# Side-chain changes in a nanobody modeled against an antibiotic biosynthesis monooxygenase

The target was an antibiotic biosynthesis monooxygenase from Alphaproteobacteria, possibly a single domain of the protein. Its site spanned helices and neighboring strands, and the binder was a 116-residue nanobody (VHH).

Target sequence: MYGLIGKITAVAGKSDELASILVEGTKNMPGCVSYTIAKCTEESDLLWITEVWLDKSNHEASLQLPAVQAAIGKGRPLIAGMERVATTNPVE

Starting binder: EVQLVESGGGLVQPGRSLTLSCAASGFTIKGLSLGWYRQAPGKQRELVAAIYGETIEYADSVKGRFTISRDNAKNSIYLQMNSLRPEDTALYYCAALDLERFRSYWGQGTQVTVSS

The predicted pose of the binder on its target:
Amino acid sequence: MYGLIGKITAVAGKSDELASILVEGTKNMPGCVSYTIAKCTEESDLLWITEVWLDKSNHEASLQLPAVQAAIGKGRPLIAGMERVATTNPVE
Amino acid sequence: EVQLVESGGGLVQPGRSLTLSCAASGFTIKGLSLGWYRQAPGKQRELVAAIYGETIEYADSVKGRFTISRDNAKNSIYLQMNSLRPEDTALYYCAALDLERFRSYWGQGTQVTVSS
Repeated sequence: MYGLIGKITAVAGKSDELASILVEGTKNMPGCVSYTIAKCTEESDLLWITEVWLDKSNHEASLQLPAVQAAIGKGRPLIAGMERVATTNPVE
Repeated sequence: EVQLVESGGGLVQPGRSLTLSCAASGFTIKGLSLGWYRQAPGKQRELVAAIYGETIEYADSVKGRFTISRDNAKNSIYLQMNSLRPEDTALYYCAALDLERFRSYWGQGTQVTVSS
């Protein structure tokens, strides 16, 4: 399995809107075991993204999905930063 | 070395125009999500205009006055600002988002001041 841990900083006051867009765009992705979008409790406008995929190629293919592309387009104006924190090999 | 460098800011009178330029080096802008953001003193950063593929988005406050464009061959991003208002006074940043690598690139900003 292939895991990803990242964070996205939303434009101030836009984290709920951005989160809603990302949730909608990441439903029903082939090879996705889990996809969690979580609001940071200690920093407003910070979203944590944790992902688990069957393999890396499933994650790469997901970027071409129409729903993911739509979410990228809608979410882009609301993004003030992004960082890949880690890639992982999930134990389970 | 990766850089975005803005230019073209300055002091202008209301109703006038400016063109901002942003030159990228150390990476290619082709295929990235590109945008202009602005921040006025004491305010939060806001999106002005964005371009991704064939999709273009503008803030409501600038629609019909501002035009974003890019030139992939020159690795550059532009913002044409017409009919400038005092409310457009801000530090303007260009940005590129690499959604595949989950990275954002930001310039240092160029000041635009609209005052009589």

The helical part of the site included target L63, Q69, I72, R76 and P77. Target I79 lay in a loop, and the strands contributed L4, G6 to I8, I49, E51 and A80 to R84. Numbering is sequential along each chain and follows no antibody scheme.

Every structure and binding outcome was predicted from a model of the interface, and none was measured. Each mutant was made from the best design so far, the baseline, and compared with it.

## S33->G + L99->F

Binder S33, in CDR1, hydrogen-bonded to target R76, while L99, in CDR3, rested against target I72 and M82. The double change was predicted to boost affinity, and this mutant became the baseline.

F99 kept both contacts and reached target I79. G33 only grazed R76, which now met binder L97. The larger ring probably covered the hydrophobic patch better, although neither change was tested alone.

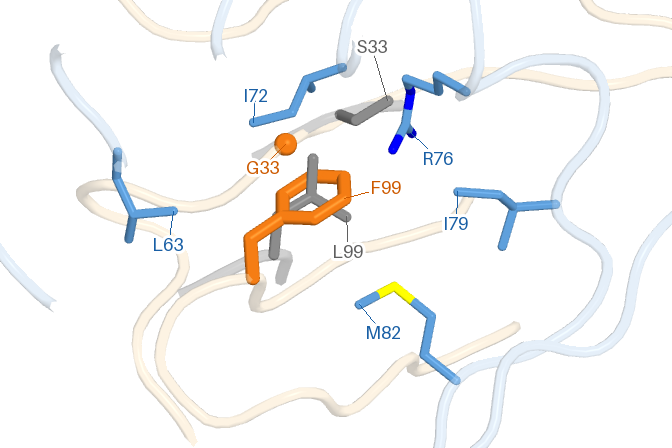
S33->G + L99->F near target I72, R76, I79 and M82, with old side chains gray, new ones orange and target residues blue. In every panel, a dashed line is a polar contact in that particular model; the description keeps to bonds found in a majority of the models.

## S104->Y

Binder S104, in CDR3, touched target G81 and hydrogen-bonded to the M82 backbone through both its backbone and its hydroxyl. In the S104->Y variant, the modeled interaction was weakened, so serine stayed.

No reliable pose emerged, leaving the new contacts unknown. Tyrosine may have been too bulky for such closely paired backbones.

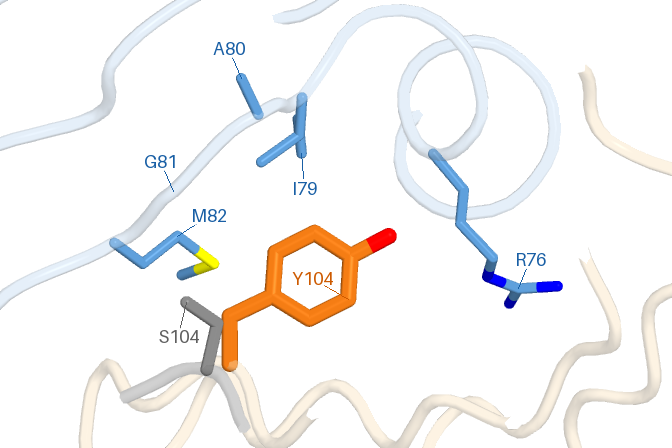
S104->Y near target A80, G81 and M82.

## F99->T

Binder F99 lay against target I72, I79 and M82. With F99->T, the binder was expected to bind less tightly, and the change was dropped.

T99 hydrogen-bonded to target R76 but no longer reached I79. Binder Y37 and S104 each lost a hydrogen bond to the target backbone, and Y52 lost contact with target I72. A new polar contact apparently could not replace the ring's broad surface.

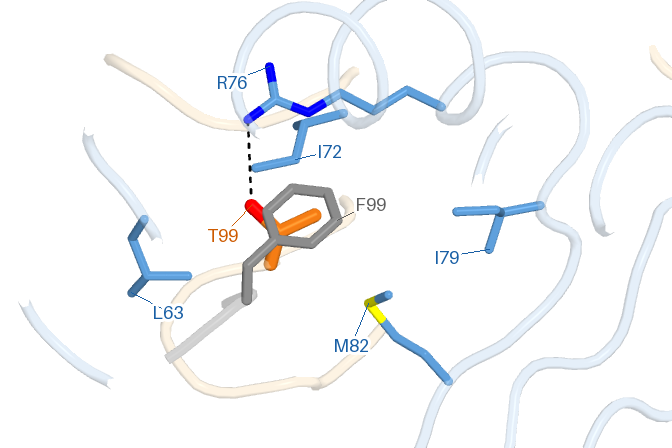
F99->T among target I72, R76, I79 and M82.

## R101->E

Binder R101, in CDR3, made only marginal contact with target R84. The R101->E change raised the predicted affinity and was carried forward.

E101 formed a salt bridge with R84. Reversing the charge probably turned an unfavorable pairing of arginines into an attraction.

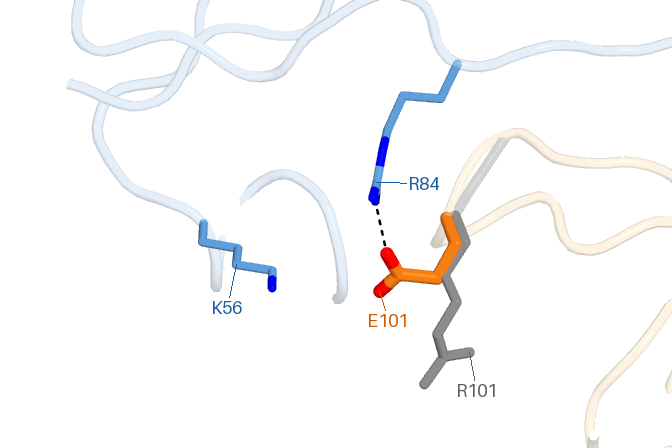
R101->E with target K56 and R84.

## F99->V

In the new baseline, binder F99 contacted target I72 and M82. In the F99->V variant, the computed interaction was weakened, and phenylalanine was retained.

V99 reached only I72. Target R76 gained contact with binder Y52 but lost its hydrogen bond to the binder's L34 backbone. Valine, though hydrophobic, seemed too short to span the patch.

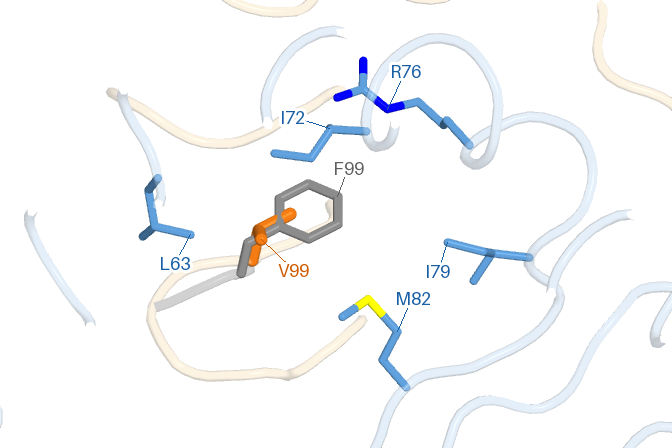
F99->V among target I72, R76, I79 and M82.

## Y52->R

Binder Y52, in CDR2, leaned on target I72. With Y52->R, the binder was expected to bind about as tightly, and the baseline was unchanged.

R52 gave up that contact and placed a positive charge near target R76. The contacts did not explain why this was tolerated.

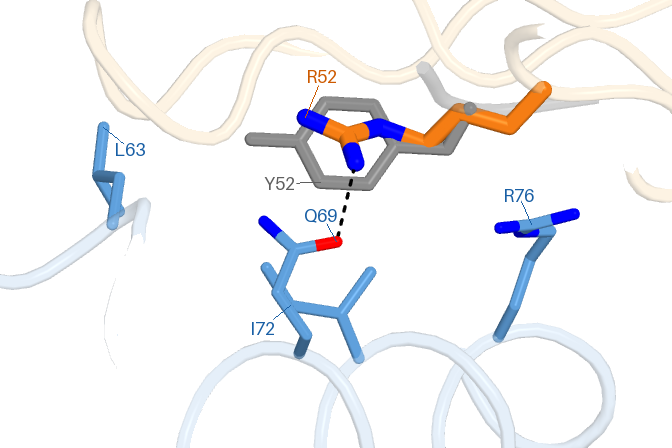
Y52->R near target Q69, I72 and R76.

## F102->L

Binder F102, in CDR3, nestled among target L4, G6, K7, I8, I49 and M82 to R84, pairing its backbone with that of R84. The F102->L change was predicted to leave affinity about the same and was not adopted.

L102 still touched L4, I8, I49 and R84, and its backbone bonded to both E83 and R84. The backbone of binder E100 also gained a hydrogen bond to target H59. These bonds may have offset the smaller hydrophobic surface.

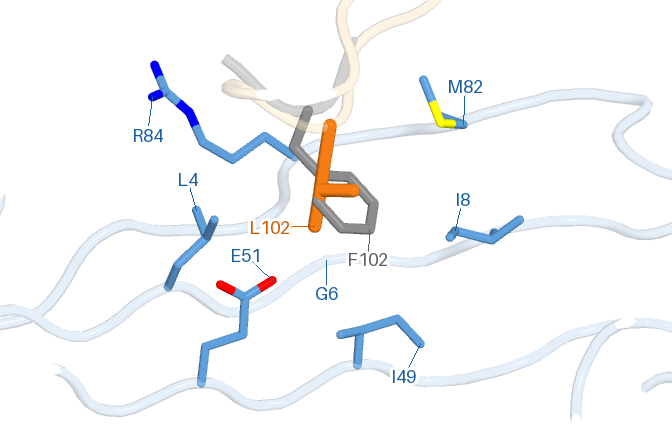
F102->L among target L4, I8, I49, M82 and R84.

## E101->Y

Binder E101 held the salt bridge to target R84. In the E101->Y variant, the predicted interaction was weakened, so glutamate stayed.

Y101 scarcely reached R84. New contacts from binder E57 to target P77 and from binder F99 to target R76 apparently did not make up for the lost charge pair.

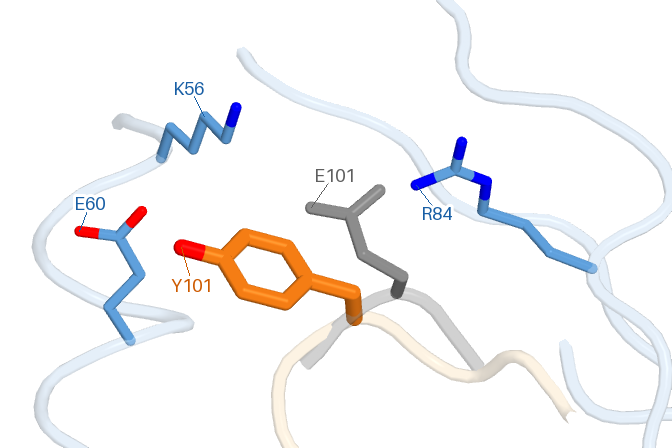
E101->Y with target K56, E60 and R84.

## F99->V + F102->Y

Binder F99 covered target I72 and M82, and F102 sat against the strands around target I8 and I49. With F99->V + F102->Y, the binder was expected to bind less tightly, and neither change was kept.

V99 touched I72, I79 and M82. Y102 hydrogen-bonded to target E51 but lost contact with L4, K7, M82 and E83, and binder S104 lost its backbone pairing with M82. Because F99->V was unfavorable alone, the effect of tyrosine remained unclear.

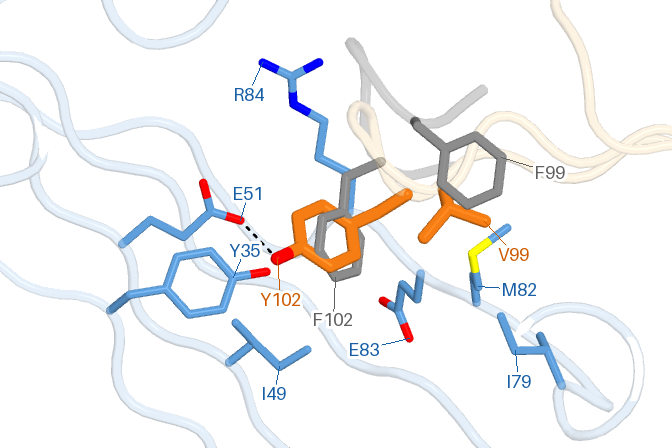
F99->V + F102->Y near target I49, E51, I79, M82 and R84.

## Y52->W + S104->I

Binder Y52 touched target I72, while S104 hydrogen-bonded to the target's M82 backbone. The double change compromised predicted affinity and was discarded.

W52 still met I72. I104 lay against target G81 and M82 without either of serine's hydrogen bonds, and binder framework residue W106 lost contact with target A80. The missing bonds were a plausible cause, but a cost from tryptophan could not be excluded.

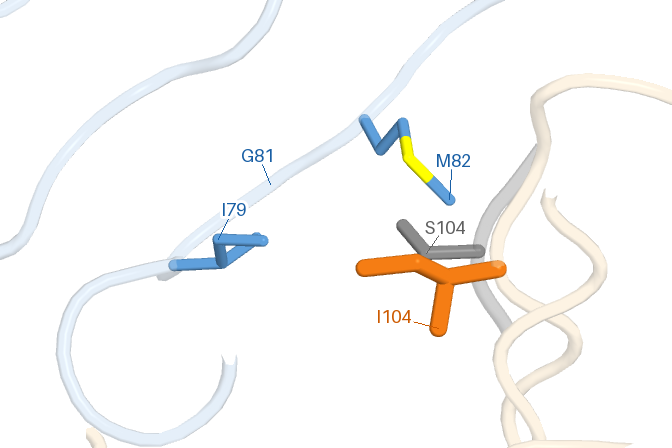
S104->I beside target I79, G81 and M82.

## F99->G + F102->Y

The rings of binder F99 and F102 flanked target M82, the first also meeting I72 and the second the strands around I8. In the F99->G + F102->Y variant, the modeled interaction was greatly weakened, and the baseline stood.

G99 barely reached M82, whereas Y102 kept most of phenylalanine's contacts and bonded to target E51. Binder L34 and A50 lost interactions with target R76, and S104 lost its backbone pairing. Since F99->V + F102->Y had fared less badly, removing the side chain at 99 probably caused the further loss.

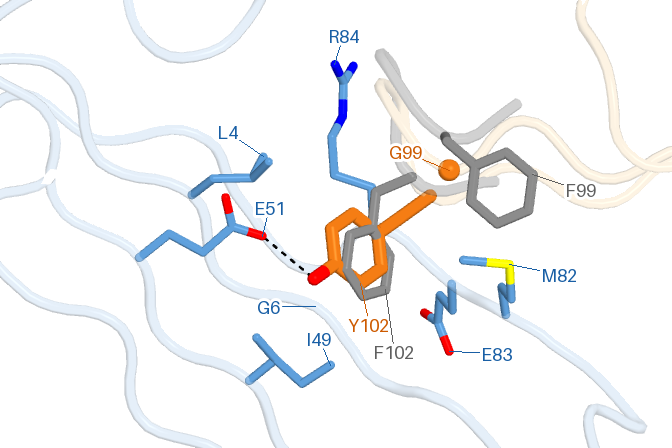
F99->G + F102->Y near target L4, I49, E51, M82 and R84.

## R103->L

Binder R103, in CDR3, lay against target R84, bringing like charges together. With R103->L, the binder was expected to bind less tightly, and the change was dropped.

L103 only brushed target M82 and R84. Binder L34 lost its hydrogen bond to target R76, and L97 lost contact with M82, although Y52 gained contact with R76. The losses may have outweighed any relief from repulsion.

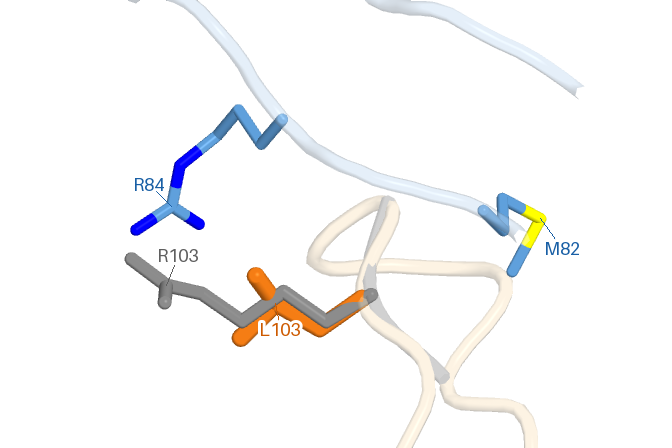
R103->L beside target M82 and R84.

## R103->V

This mutant also replaced binder R103, the positive neighbor of target R84. The R103->V change was predicted to boost affinity and entered the baseline.

Like leucine, valine hardly touched M82 or R84. Here, however, the other contacts survived, while binder A50 and E57 gained contact with target P77, and Y52 with R76. Charge removal alone could not explain the result, since leucine removed it too. The compact, beta-branched valine may have better supported the loop's shape.

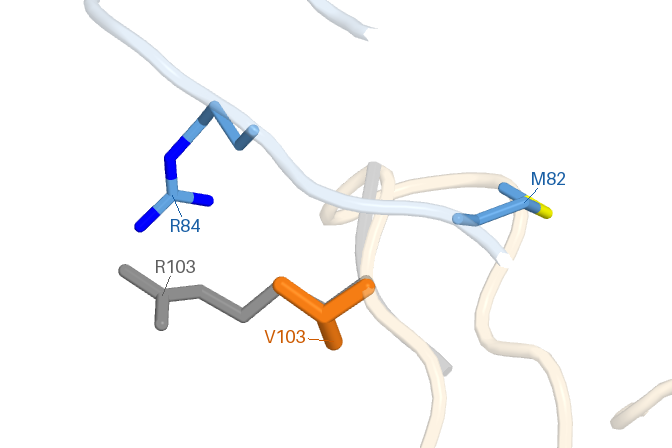
R103->V beside target M82 and R84.

## E101->R

Binder E101 now engaged target R84 through a salt bridge and a backbone hydrogen bond. In the E101->R variant, the computed interaction was greatly weakened, so glutamate was retained.

R101 made almost no contact with R84. Binder Y37 and A50 lost interactions with target R76, and L97 with M82, although binder Q44 gained contact with target A12. The penalty exceeded that for tyrosine on the previous baseline, consistent with repulsion adding to the loss of the salt bridge.

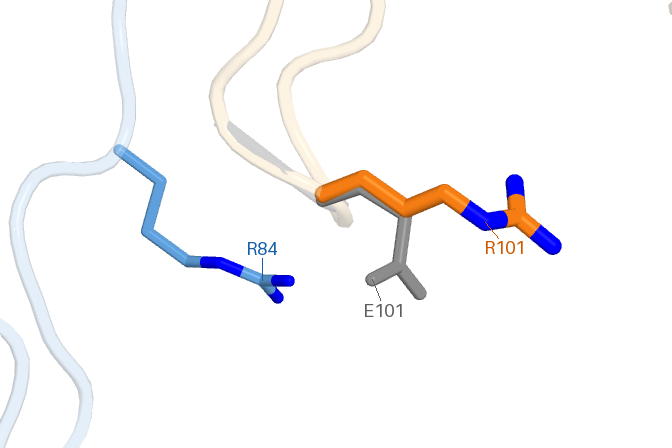
E101->R beside target R84.

## Y52->F + F102->N

Binder Y52 hydrogen-bonded to target Q69 and touched I72 and R76, while F102 covered the strand surface around target L4, I8 and I49. With Y52->F + F102->N, the binder was expected to bind far less tightly, and neither change was kept.

The mutant could not be placed on the target with confidence. Polar asparagine probably suited the hydrophobic surface poorly, but its effect could not be separated from the loss of the Y52 hydroxyl.

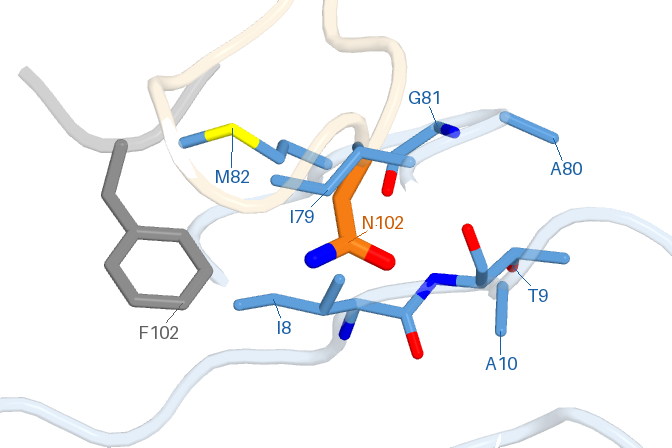
F102->N, with the mutant laid onto the earlier design's pose, near target I8, I79 and M82.

## V103->Y

Binder V103 made only glancing contact with target M82 and R84. The V103->Y change lowered predicted affinity, and valine stayed.

Y103 merely grazed M82, so the contacts offered little explanation. As with leucine, a larger side chain without beta-branching may have suited the loop less well.

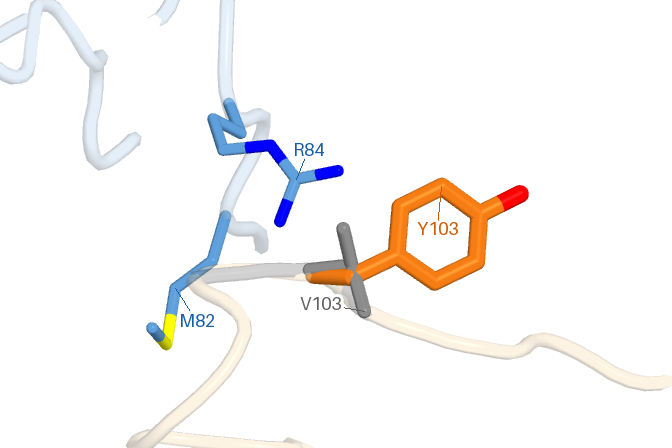
V103->Y beside target M82 and R84.

## S33->G + L99->F + R101->E + R103->V

The best design of the series carried these four changes. It was predicted to bind far better than the starting binder, and its interface was modeled with confidence.

Final binder: EVQLVESGGGLVQPGRSLTLSCAASGFTIKGLGLGWYRQAPGKQRELVAAIYGETIEYADSVKGRFTISRDNAKNSIYLQMNSLRPEDTALYYCAALDFEEFVSYWGQGTQVTVSS

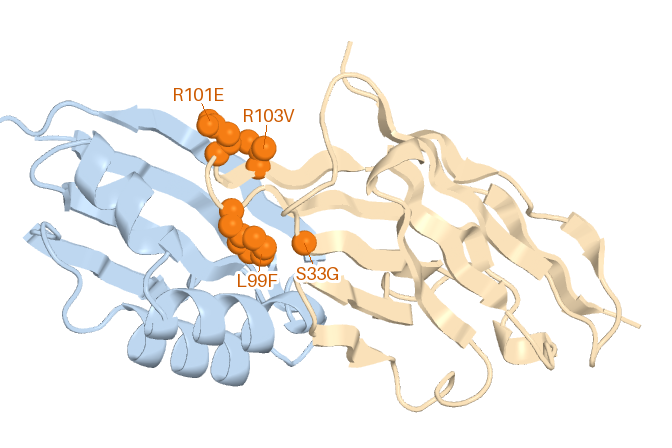
The final complex, with the target pale blue, the binder pale orange and side chains that differ from the start as orange spheres.

## What the predictions favored

The predictions favored a CDR3 that combined hydrophobic packing with backbone pairing along target M82 to R84. Binder position 99 did best with phenylalanine spanning target I72, R76, I79 and M82. Position 102 suited a sizable hydrophobic residue, phenylalanine or leucine, against target L4, I8 and I49. Glutamate was preferred at 101 opposite target R84, compact valine at 103, and serine at 104, where it bonded to the target's M82 backbone.

Outside CDR3, binder G33, L34, Y37, A50 and Y52 surrounded target R76, while framework residues L47 and W106 met target P77 and A80, respectively. Of these binder positions, only 52 was varied alone, and it tolerated arginine.

The predictions argued against small side chains at binder position 99, loss of the negative charge at 101 (especially its reversal), and leucine or tyrosine at 103. They also disfavored bulk at 104 and, less certainly, a small polar residue at 102.